Mutating a minibinder against a PaaI family thioesterase

The target is a PaaI family thioesterase from unclassified Candidatus Bipolaricaulota.

Target sequence: MGTGKELPRYPGCFVCGNRKENPLALGLSFVLEDGMVRAPFTPQREHAGYPGIVHGGIITSLLDEASIWAASAAAQAFCVTHSLKVKFLRPARVGEPLTVLAQMEGRQGRLLLVRARVETGEGQVLAQSQGSFLPRFRREWIRLVGPSERRGCHGAQGGEDRKAG

Starting binder sequence: NQEELERAAVLDFMQELISDAEKAIKKMEKKKGKKKKVKEFKKDLKEFKKLLKKAQKSEDVDEMAAEQMEIADLYPEELL

Co-folded model of the target and the binder:
């Protein structure tokens, strides 16, 4: 829990959901700071593929979820995944504390481009991804997260982006 | 109040989707051999505008969100 903004949990989500609502949830708590979305995660035995090695699908879900949060914050709407390319560089070990990180890379038309990675506590990159994300659920974003304070209170003027542009 | 904020945000997003589609169609009109596709997409655009008008008349944010999501469902891949 750094100095960044804690992002809410999406009810029932497999990755960031509250375990009271989804006992199978991974339970990641995401923070947004300086355009970077991050969350710690320590894989458990139940997340293994081969003995002691975290399933690639679990790693992929971390990358995807972190990327969705980064894209959704930029779009002010929950996104769906359009594409995701994952490179698995080294095995992730059960019990090893990890951090997933994601940030916007750019935009292409309606698509938001995001890069993400999974690191060990020592900073070794175990996996990385590049993906494209499509904003879809504006109402749900406003309800769960709320509008951006910068949209509603822009500098000294406090105007809308449309008014200023 | 929260419900008014949600309604305004939904309408704004629907207008964004329509604007993005208009821009994409305009770019495609400049490309050779796309005349049939552009005609199809203009039909989609007309439907999006119809959904926006329906949402503008609604006071029920659940109905408005459904119309917004229908635009997203109908949005052609080629216009992304």
């Amino acid at each position: 829990m750094g100095t960044g903004k804690e992002l809410p949990r999406y009810p029932g989500c497999f990755v960031c959901g509250n375990r009271k609502e989804n006992p199978l949830a991974l339970g990641l708590s995401f923070v947004l700071e300086d355009g970077m979305v991050r969350a710690p995660f320590t894989p458990q035995r139940e997340h293994a593929g081969y003995p002691g090695i975290v399933h690639g699908g679990i790693i992929t879900s971390l990358l995807d979820e972190a990327s969705i949060w980064a894209a959704s914050a930029a779009a002010q709407a929950f996104c769906v995944t359009h594409s995701l390319k994952v490179k698995f560089l080294r095995p992730a070990r059960v019990g090893e504390p990890l951090t997933v990180l994601a940030q916007m890379e750019g935009r292409q038309g309606r698509l938001l481009l995001v890069r993400a990675r999974v690191e060990t506590g020592e900073g070794q990159v175990l996996a990385q991804s590049q993906g494209s994300f499509l904003p879809r659920f504006r109402r749900e974003w406003i309800r769960l997260v709320g509008p951006s304070e910068r949209r509603g209170c822009h500098g000294a003027q406090g105007g809308e982006d449309r008014k200023a542009g | 109040n929260q419900e008014e904020l949600e309604r305004a945000a939904v309408l704004d997003f629907m207008q964004e989707l329509i604007s993005d589609a208009e821009k994409a169609i305009k770019k495609m009109e400049k490309k050779k051999g796309k005349k049939k596709k552009v005609k199809e997409f203009k039909k989609d655009l007309k439907e999006f505008k119809k959904l926006l008008k329906k949402a503008q008349k609604s006071e029920d944010v659940d109905e408005m969100a459904a119309e917004q999501m229908e635009i997203a469902d109908l949005y052609p891949e080629e216009l992304l």

All structures and binding effects described here come from computation, and none has been measured.

How does A65V+E67L change affinity for the target? Both positions lie in the binder's third helix, where A65 rests against target R139 and E67 has no lasting contact. Predicted affinity rises, and this variant becomes the baseline. V65 still meets R139 and L67 stays free of the target, while binder L80 loses its packing and backbone hydrogen bond with target R110. Valine may cover the arginine's hydrocarbon stem better, but either mutation could be responsible.

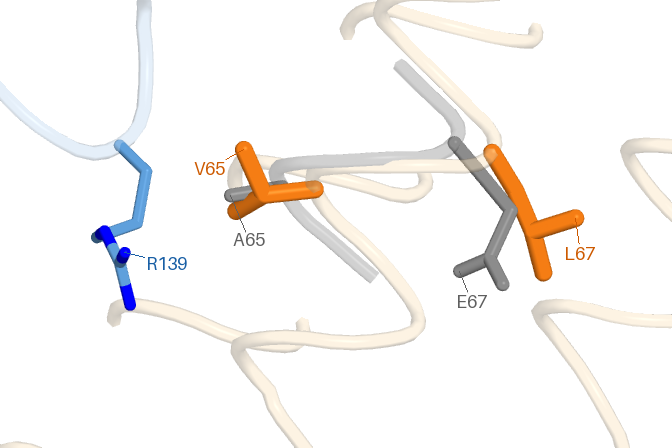
A65V+E67L with target R139, showing old side chains in gray, new ones in orange and target residues in blue. Here and below, any dashes link polar atoms that lie close in one sampled model; some don't hold up in repeat predictions, and the text doesn't count them.

Does binding go down after L5M+F13D? In the binder's first helix, L5 grazes target I142, and F13 lies against target P135, R136 and R138. Yes, predicted binding falls sharply, and the baseline stays. The variant cannot be placed reliably on the target. Trading a broad aromatic ring for a small charged group is the likelier cause, though L5M may contribute.

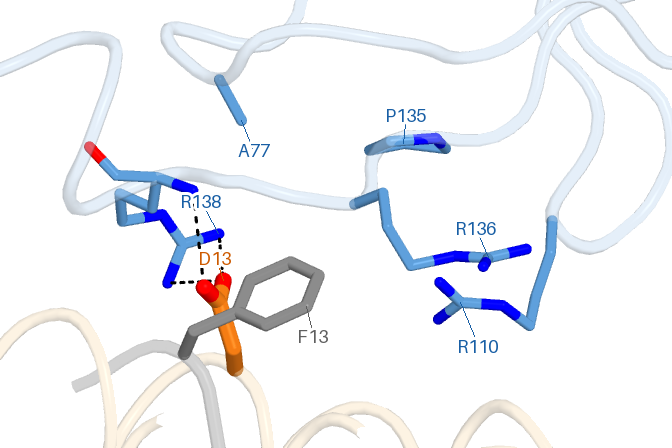
F13D among target A77, R110, P135, R136 and R138.

Would F13H+M69H bind better or worse than the baseline? It replaces that same phenylalanine along with M69, a third-helix residue touching target F137. Far worse, the prediction says, so it is dropped. No dependable bound arrangement emerges. Histidine is smaller and more polar than phenylalanine, and also more polar than methionine, so hydrophobic packing may suffer at both sites.

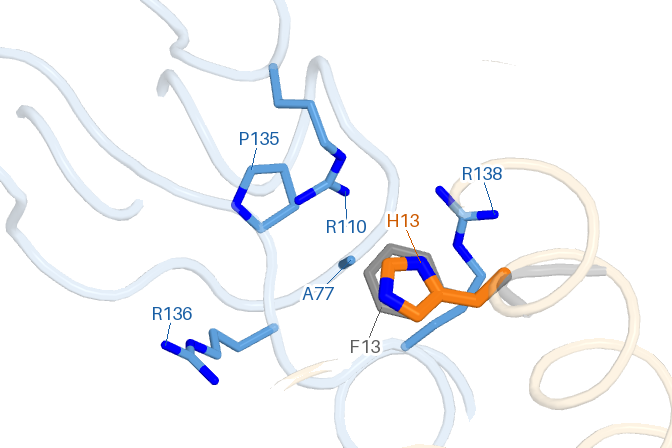
F13H laid onto the earlier design's pose, with target A77, R110, P135, R136 and R138.

What happens when the binder carries L17I+A72S? L17 in the first helix leans on target R110, and A72 in the third just brushes target R136. Modelled binding improves, and both mutations join the baseline. I17 keeps the R110 contact, while S72 has no steady partner. Elsewhere, binder F13 now reaches target A77 and binder L80 settles against target R110 and L111, although binder E6 loses its salt bridge to target R139. The pair may help by seating the binder a little differently.

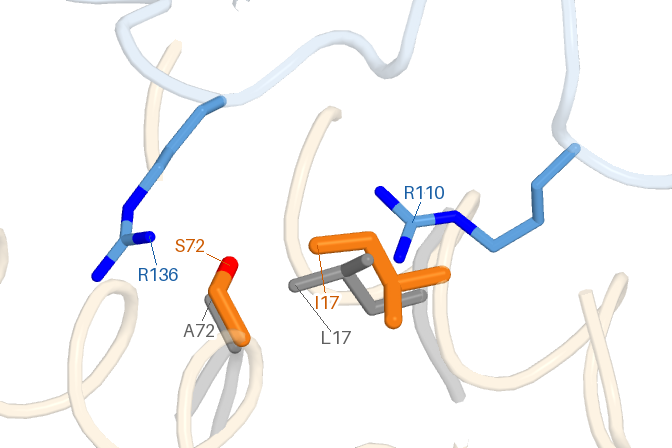
L17I+A72S with target R110 and R136.

How does Q2G+I17V affect affinity? Binder Q2, at the start of the first helix, skims target I142 and R143, and I17 sits against target R110. Computed affinity drops steeply, and neither mutation is kept. There is no trustworthy complex to inspect. Valine has one carbon fewer to offer R110, and glycine may fray the helix, but this step cannot separate the two effects.

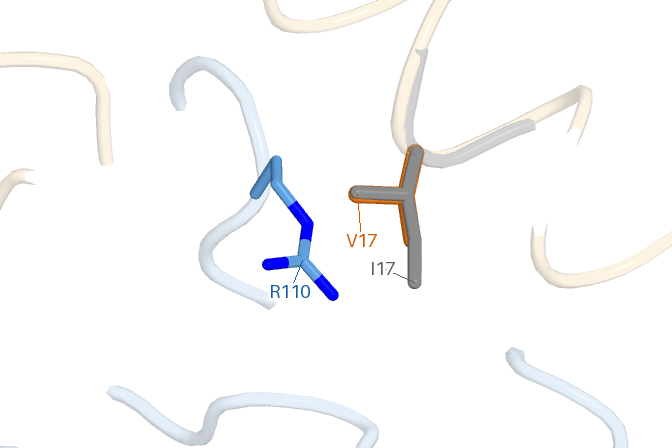
I17V laid onto the earlier design's pose, beside target R110.

Does D44L weaken binding? D44 belongs to the binder's second helix and makes no sustained contact with the target. No, predicted binding goes up instead, and L44 enters the baseline. The leucine has no sustained contact either, so the contacts do not explain the gain. Leucine favors helices more than aspartate does and might steady the binder's own fold.

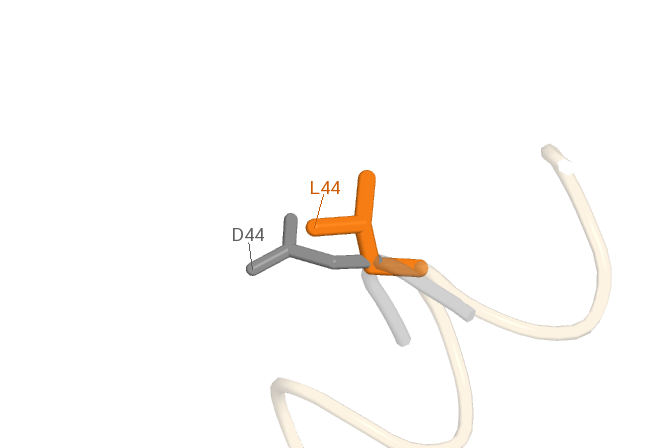
D44L, with no target residue near enough to be drawn.

Is A9F+I17E a better or worse binder than the baseline? A9 in the first helix fits against target R138 and I142, while I17 meets target R110. It is predicted to be worse and is set aside. F9 keeps both partners, reaches target P147 and makes a backbone hydrogen bond to R138, and binder S72 gains target R136. E17, however, hardly touches R110 despite its opposite charge. Lost packing there may outweigh the added contacts, or the new ring may carry its own cost.

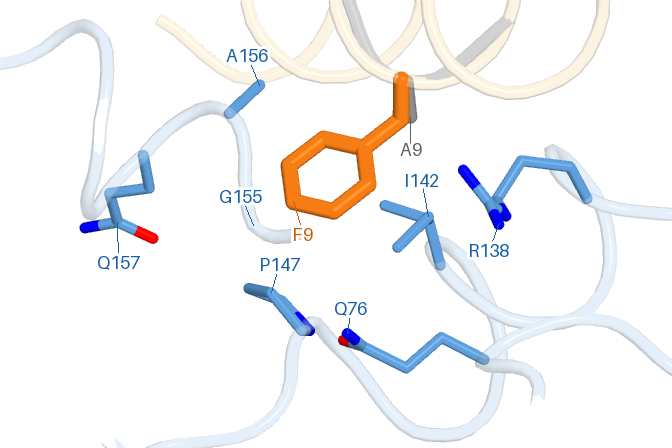
A9F, with the old binder laid onto the new pose, near target R138, I142 and P147.

What becomes of binding with A9W+F13A? Binder A9 touches target R138 and I142, and F13, a helical turn away, spans target A77, P135, R136 and R138. Binding is expected to deteriorate greatly, so the baseline holds. The model finds no convincing placement. Alanine probably leaves a gap where the ring was, and tryptophan may crowd its own site without filling that gap.

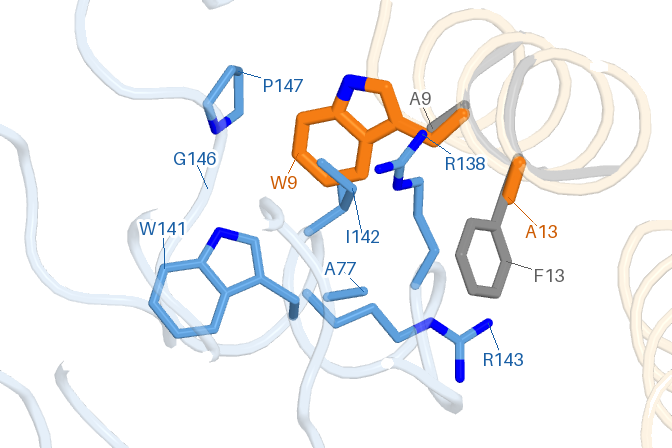
A9W+F13A laid onto the earlier design's pose, with target residues including A77, R138, W141 and I142.

How does affinity respond to E6M+F13W? In the baseline, first-helix E6 lies along target R139 and R143 and forms a salt bridge with R143, while F13 covers the patch around target P135. Predicted affinity is much lower, and the pair is discarded. The bound position becomes uncertain. Methionine cannot form the salt bridge, and tryptophan may be too large for the phenylalanine's place.

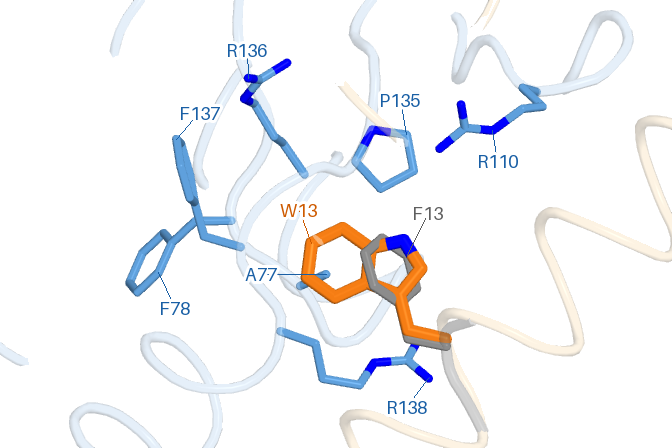
F13W laid onto the earlier design's pose, with target residues including A77, P135, R136 and R138.

Does binding fall with V65K+D73E? On the binder's third helix, V65 contacts target R139 and D73 forms a salt bridge with target R136. Yes, it falls a long way in the prediction, and the baseline is unchanged. No reliable pose results. Lysine would put a positive charge beside an arginine, a plausible source of repulsion. Glutamate keeps the negative charge, though its extra length could upset the salt bridge.

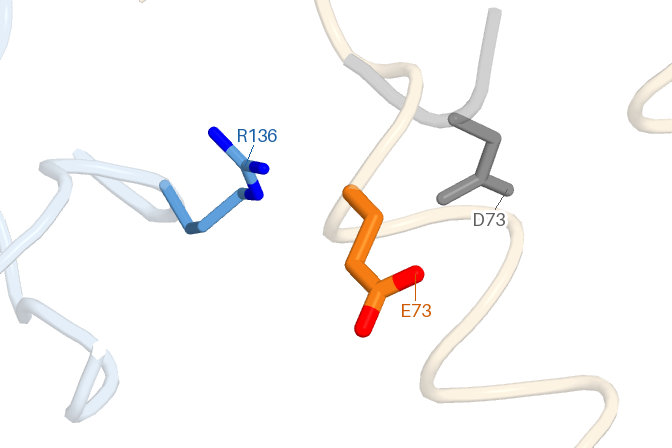
D73E beside target R136.

Should we expect V61F+M69R to bind better or worse? In the third helix, V61 only grazes target R139 and R143, whereas M69 lies against target R136 and F137. Worse, by the prediction, so it is not carried forward. F61 gains packing against R139, but R69 retains only a faint touch on F137. Binder E6 exchanges target R139 for I142, and binder L80 loses target L111. Arginine probably suits the site next to positively charged R136 less well than neutral methionine, though F61 may share the blame.

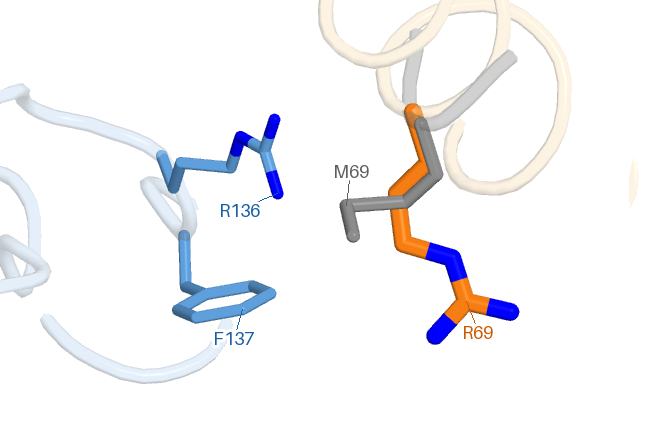
M69R with target R136 and F137.

What happens to binding under I17M+Q68S? Binder I17 rests on target R110, and Q68 in the third helix hydrogen-bonds to the backbone of target R136. Modelled binding declines, and the baseline stands. M17 still meets R110, but S68 loses the hydrogen bond and binder F13 parts from target A77. Serine seems too short to reach the backbone, although methionine's different shape could matter too.

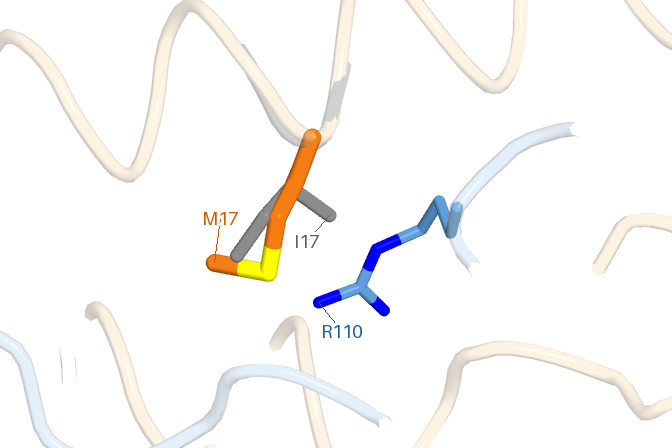
I17M beside target R110.

How does A66K change affinity? A66 sits in the binder's third helix without a steady target partner. Predicted affinity is about the same, and the baseline keeps alanine. K66 finds no partner either, which probably explains why a positive charge is tolerated here.

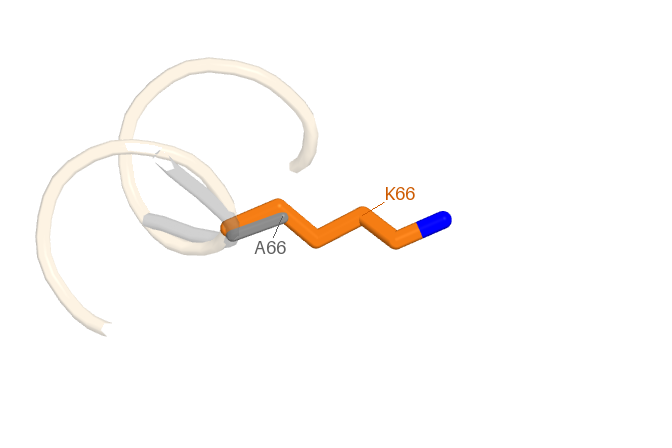
A66K, with no target residue close enough to appear.

Does E77Q cost any binding? E77, in the loop after the binder's third helix, hydrogen-bonds to target H82. No, computed binding stays roughly level, and E77 is retained. Glutamine also bonds to H82, suggesting that this contact needs a polar group more than a negative charge.

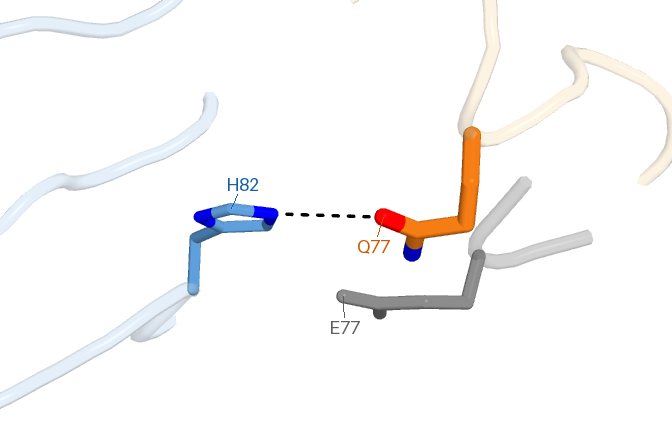
E77Q beside target H82.

Would E6S bind better or worse than the baseline? Binder E6 provides packing against target R139 and R143 and the salt bridge to R143. Predicted binding is worse, so glutamate stays. S6 scarcely reaches either arginine. Because this step changes a single residue, the loss belongs to position 6, where length and negative charge probably both help.

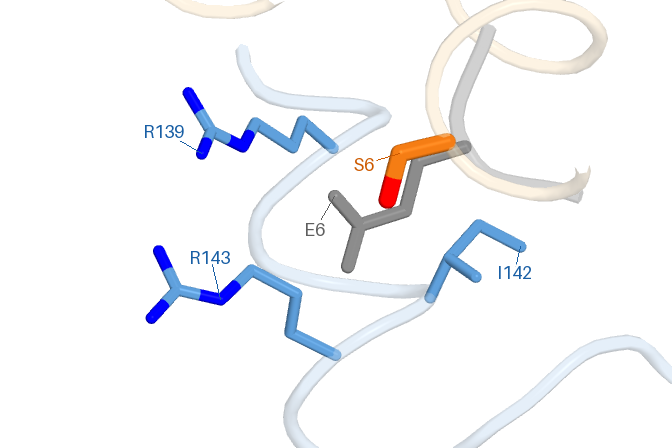
E6S with target R139, I142 and R143.

What does E16R+D20W do to binding? In the first helix, E16 forms a salt bridge with target R138, and D20 lies against target R110. Binding deteriorates severely in the model, and the pair is rejected. The binder has no well-defined position on the target. R16 would turn attraction to R138 into repulsion, and tryptophan may be too bulky beside R110.

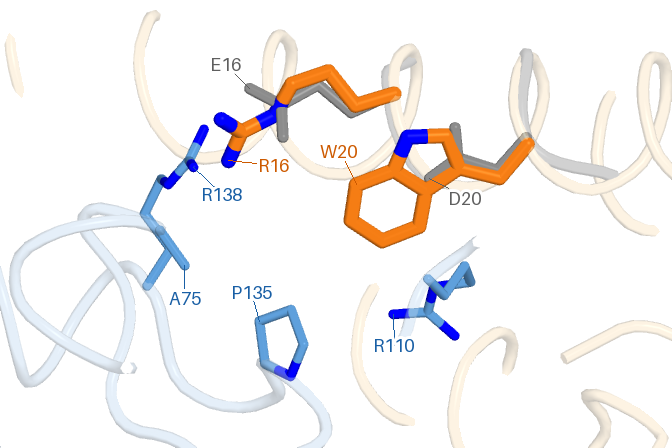
E16R+D20W laid onto the earlier design's pose, with target A75, R110, P135 and R138.

How does E6P+E77L alter affinity? Binder E6 engages target R139 and R143, and binder E77 hydrogen-bonds to target H82. Predicted affinity goes down, and the baseline remains. P6 only brushes target R139, I142 and R143, and L77 has no steady contact, although binder A9 gains a backbone hydrogen bond to target R138. Losing the salt bridge and the bond to H82 probably hurts, and proline may also distort the helix.

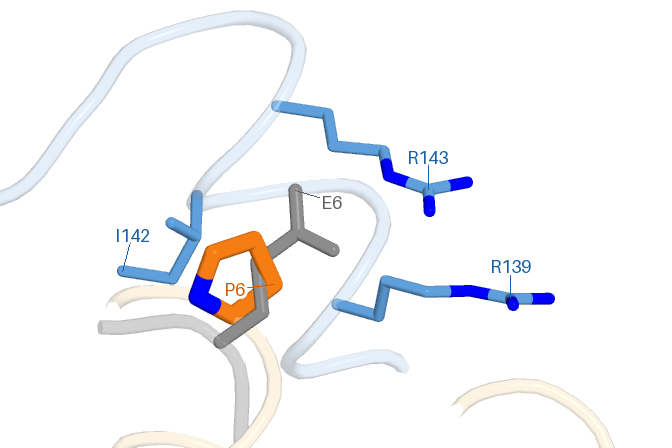
E6P with target R139, I142 and R143.

Does binding go down with I17T+E77G? Binder I17 presses against target R110, while E77 links the loop to target H82. Yes, the predicted drop is large, and neither mutation is adopted. T17 makes only slight contact with R110, G77 lets go of H82, and binder L80 loses target L111. Smaller, polar threonine probably covers the arginine poorly, while glycine may loosen the loop.

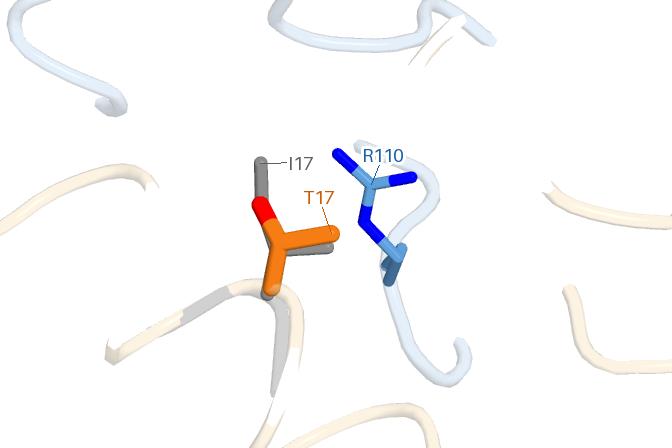
I17T beside target R110.

The best design overall carries L17I+D44L+A65V+E67L+A72S and is predicted to bind far better than the starting binder.

Final sequence: NQEELERAAVLDFMQEIISDAEKAIKKMEKKKGKKKKVKEFKKLLKEFKKLLKKAQKSEDVDEMVALQMEISDLYPEELL

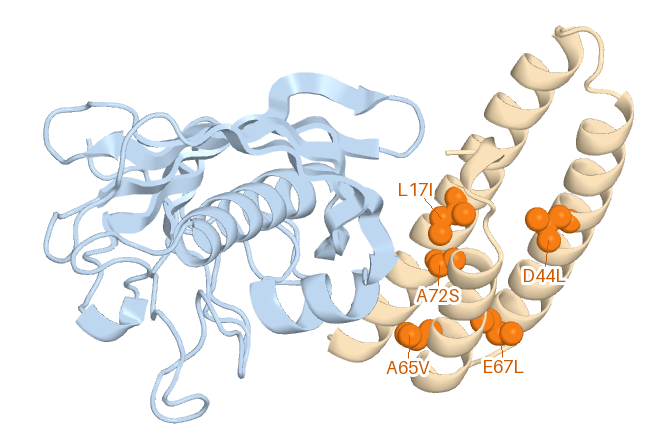
The whole final complex, with the target in pale blue, the binder in pale orange and side chains that differ from the start as orange spheres.

So what does this target want from a binder? Its site is rich in arginine, and the predictions favor acidic side chains for the charged tips together with hydrophobic ones alongside. Binder E6 pairs with target R143, D12 and E16 with target R138, D62 with target R139, and D73 with target R136. Of these acids, only E6 is tested alone.

For packing, the predictions favor phenylalanine at binder position 13, isoleucine at 17, valine at 65 and methionine at 69, with a small alanine at 9. They also favor glutamine at 68 to reach the backbone of target R136, and either glutamate or glutamine at 77 to bond with target H82. Away from the interface, leucine is preferred to aspartate at 44.

The changes to avoid, on these predictions, are replacing binder F13, putting smaller or polar residues at 17, shortening the polar side chains at 6, 68 or 77, and placing positive charge at 16, 65 or 69, next to the target's arginines. Most of these preferences come from paired mutations, so the share owed to each position remains an inference.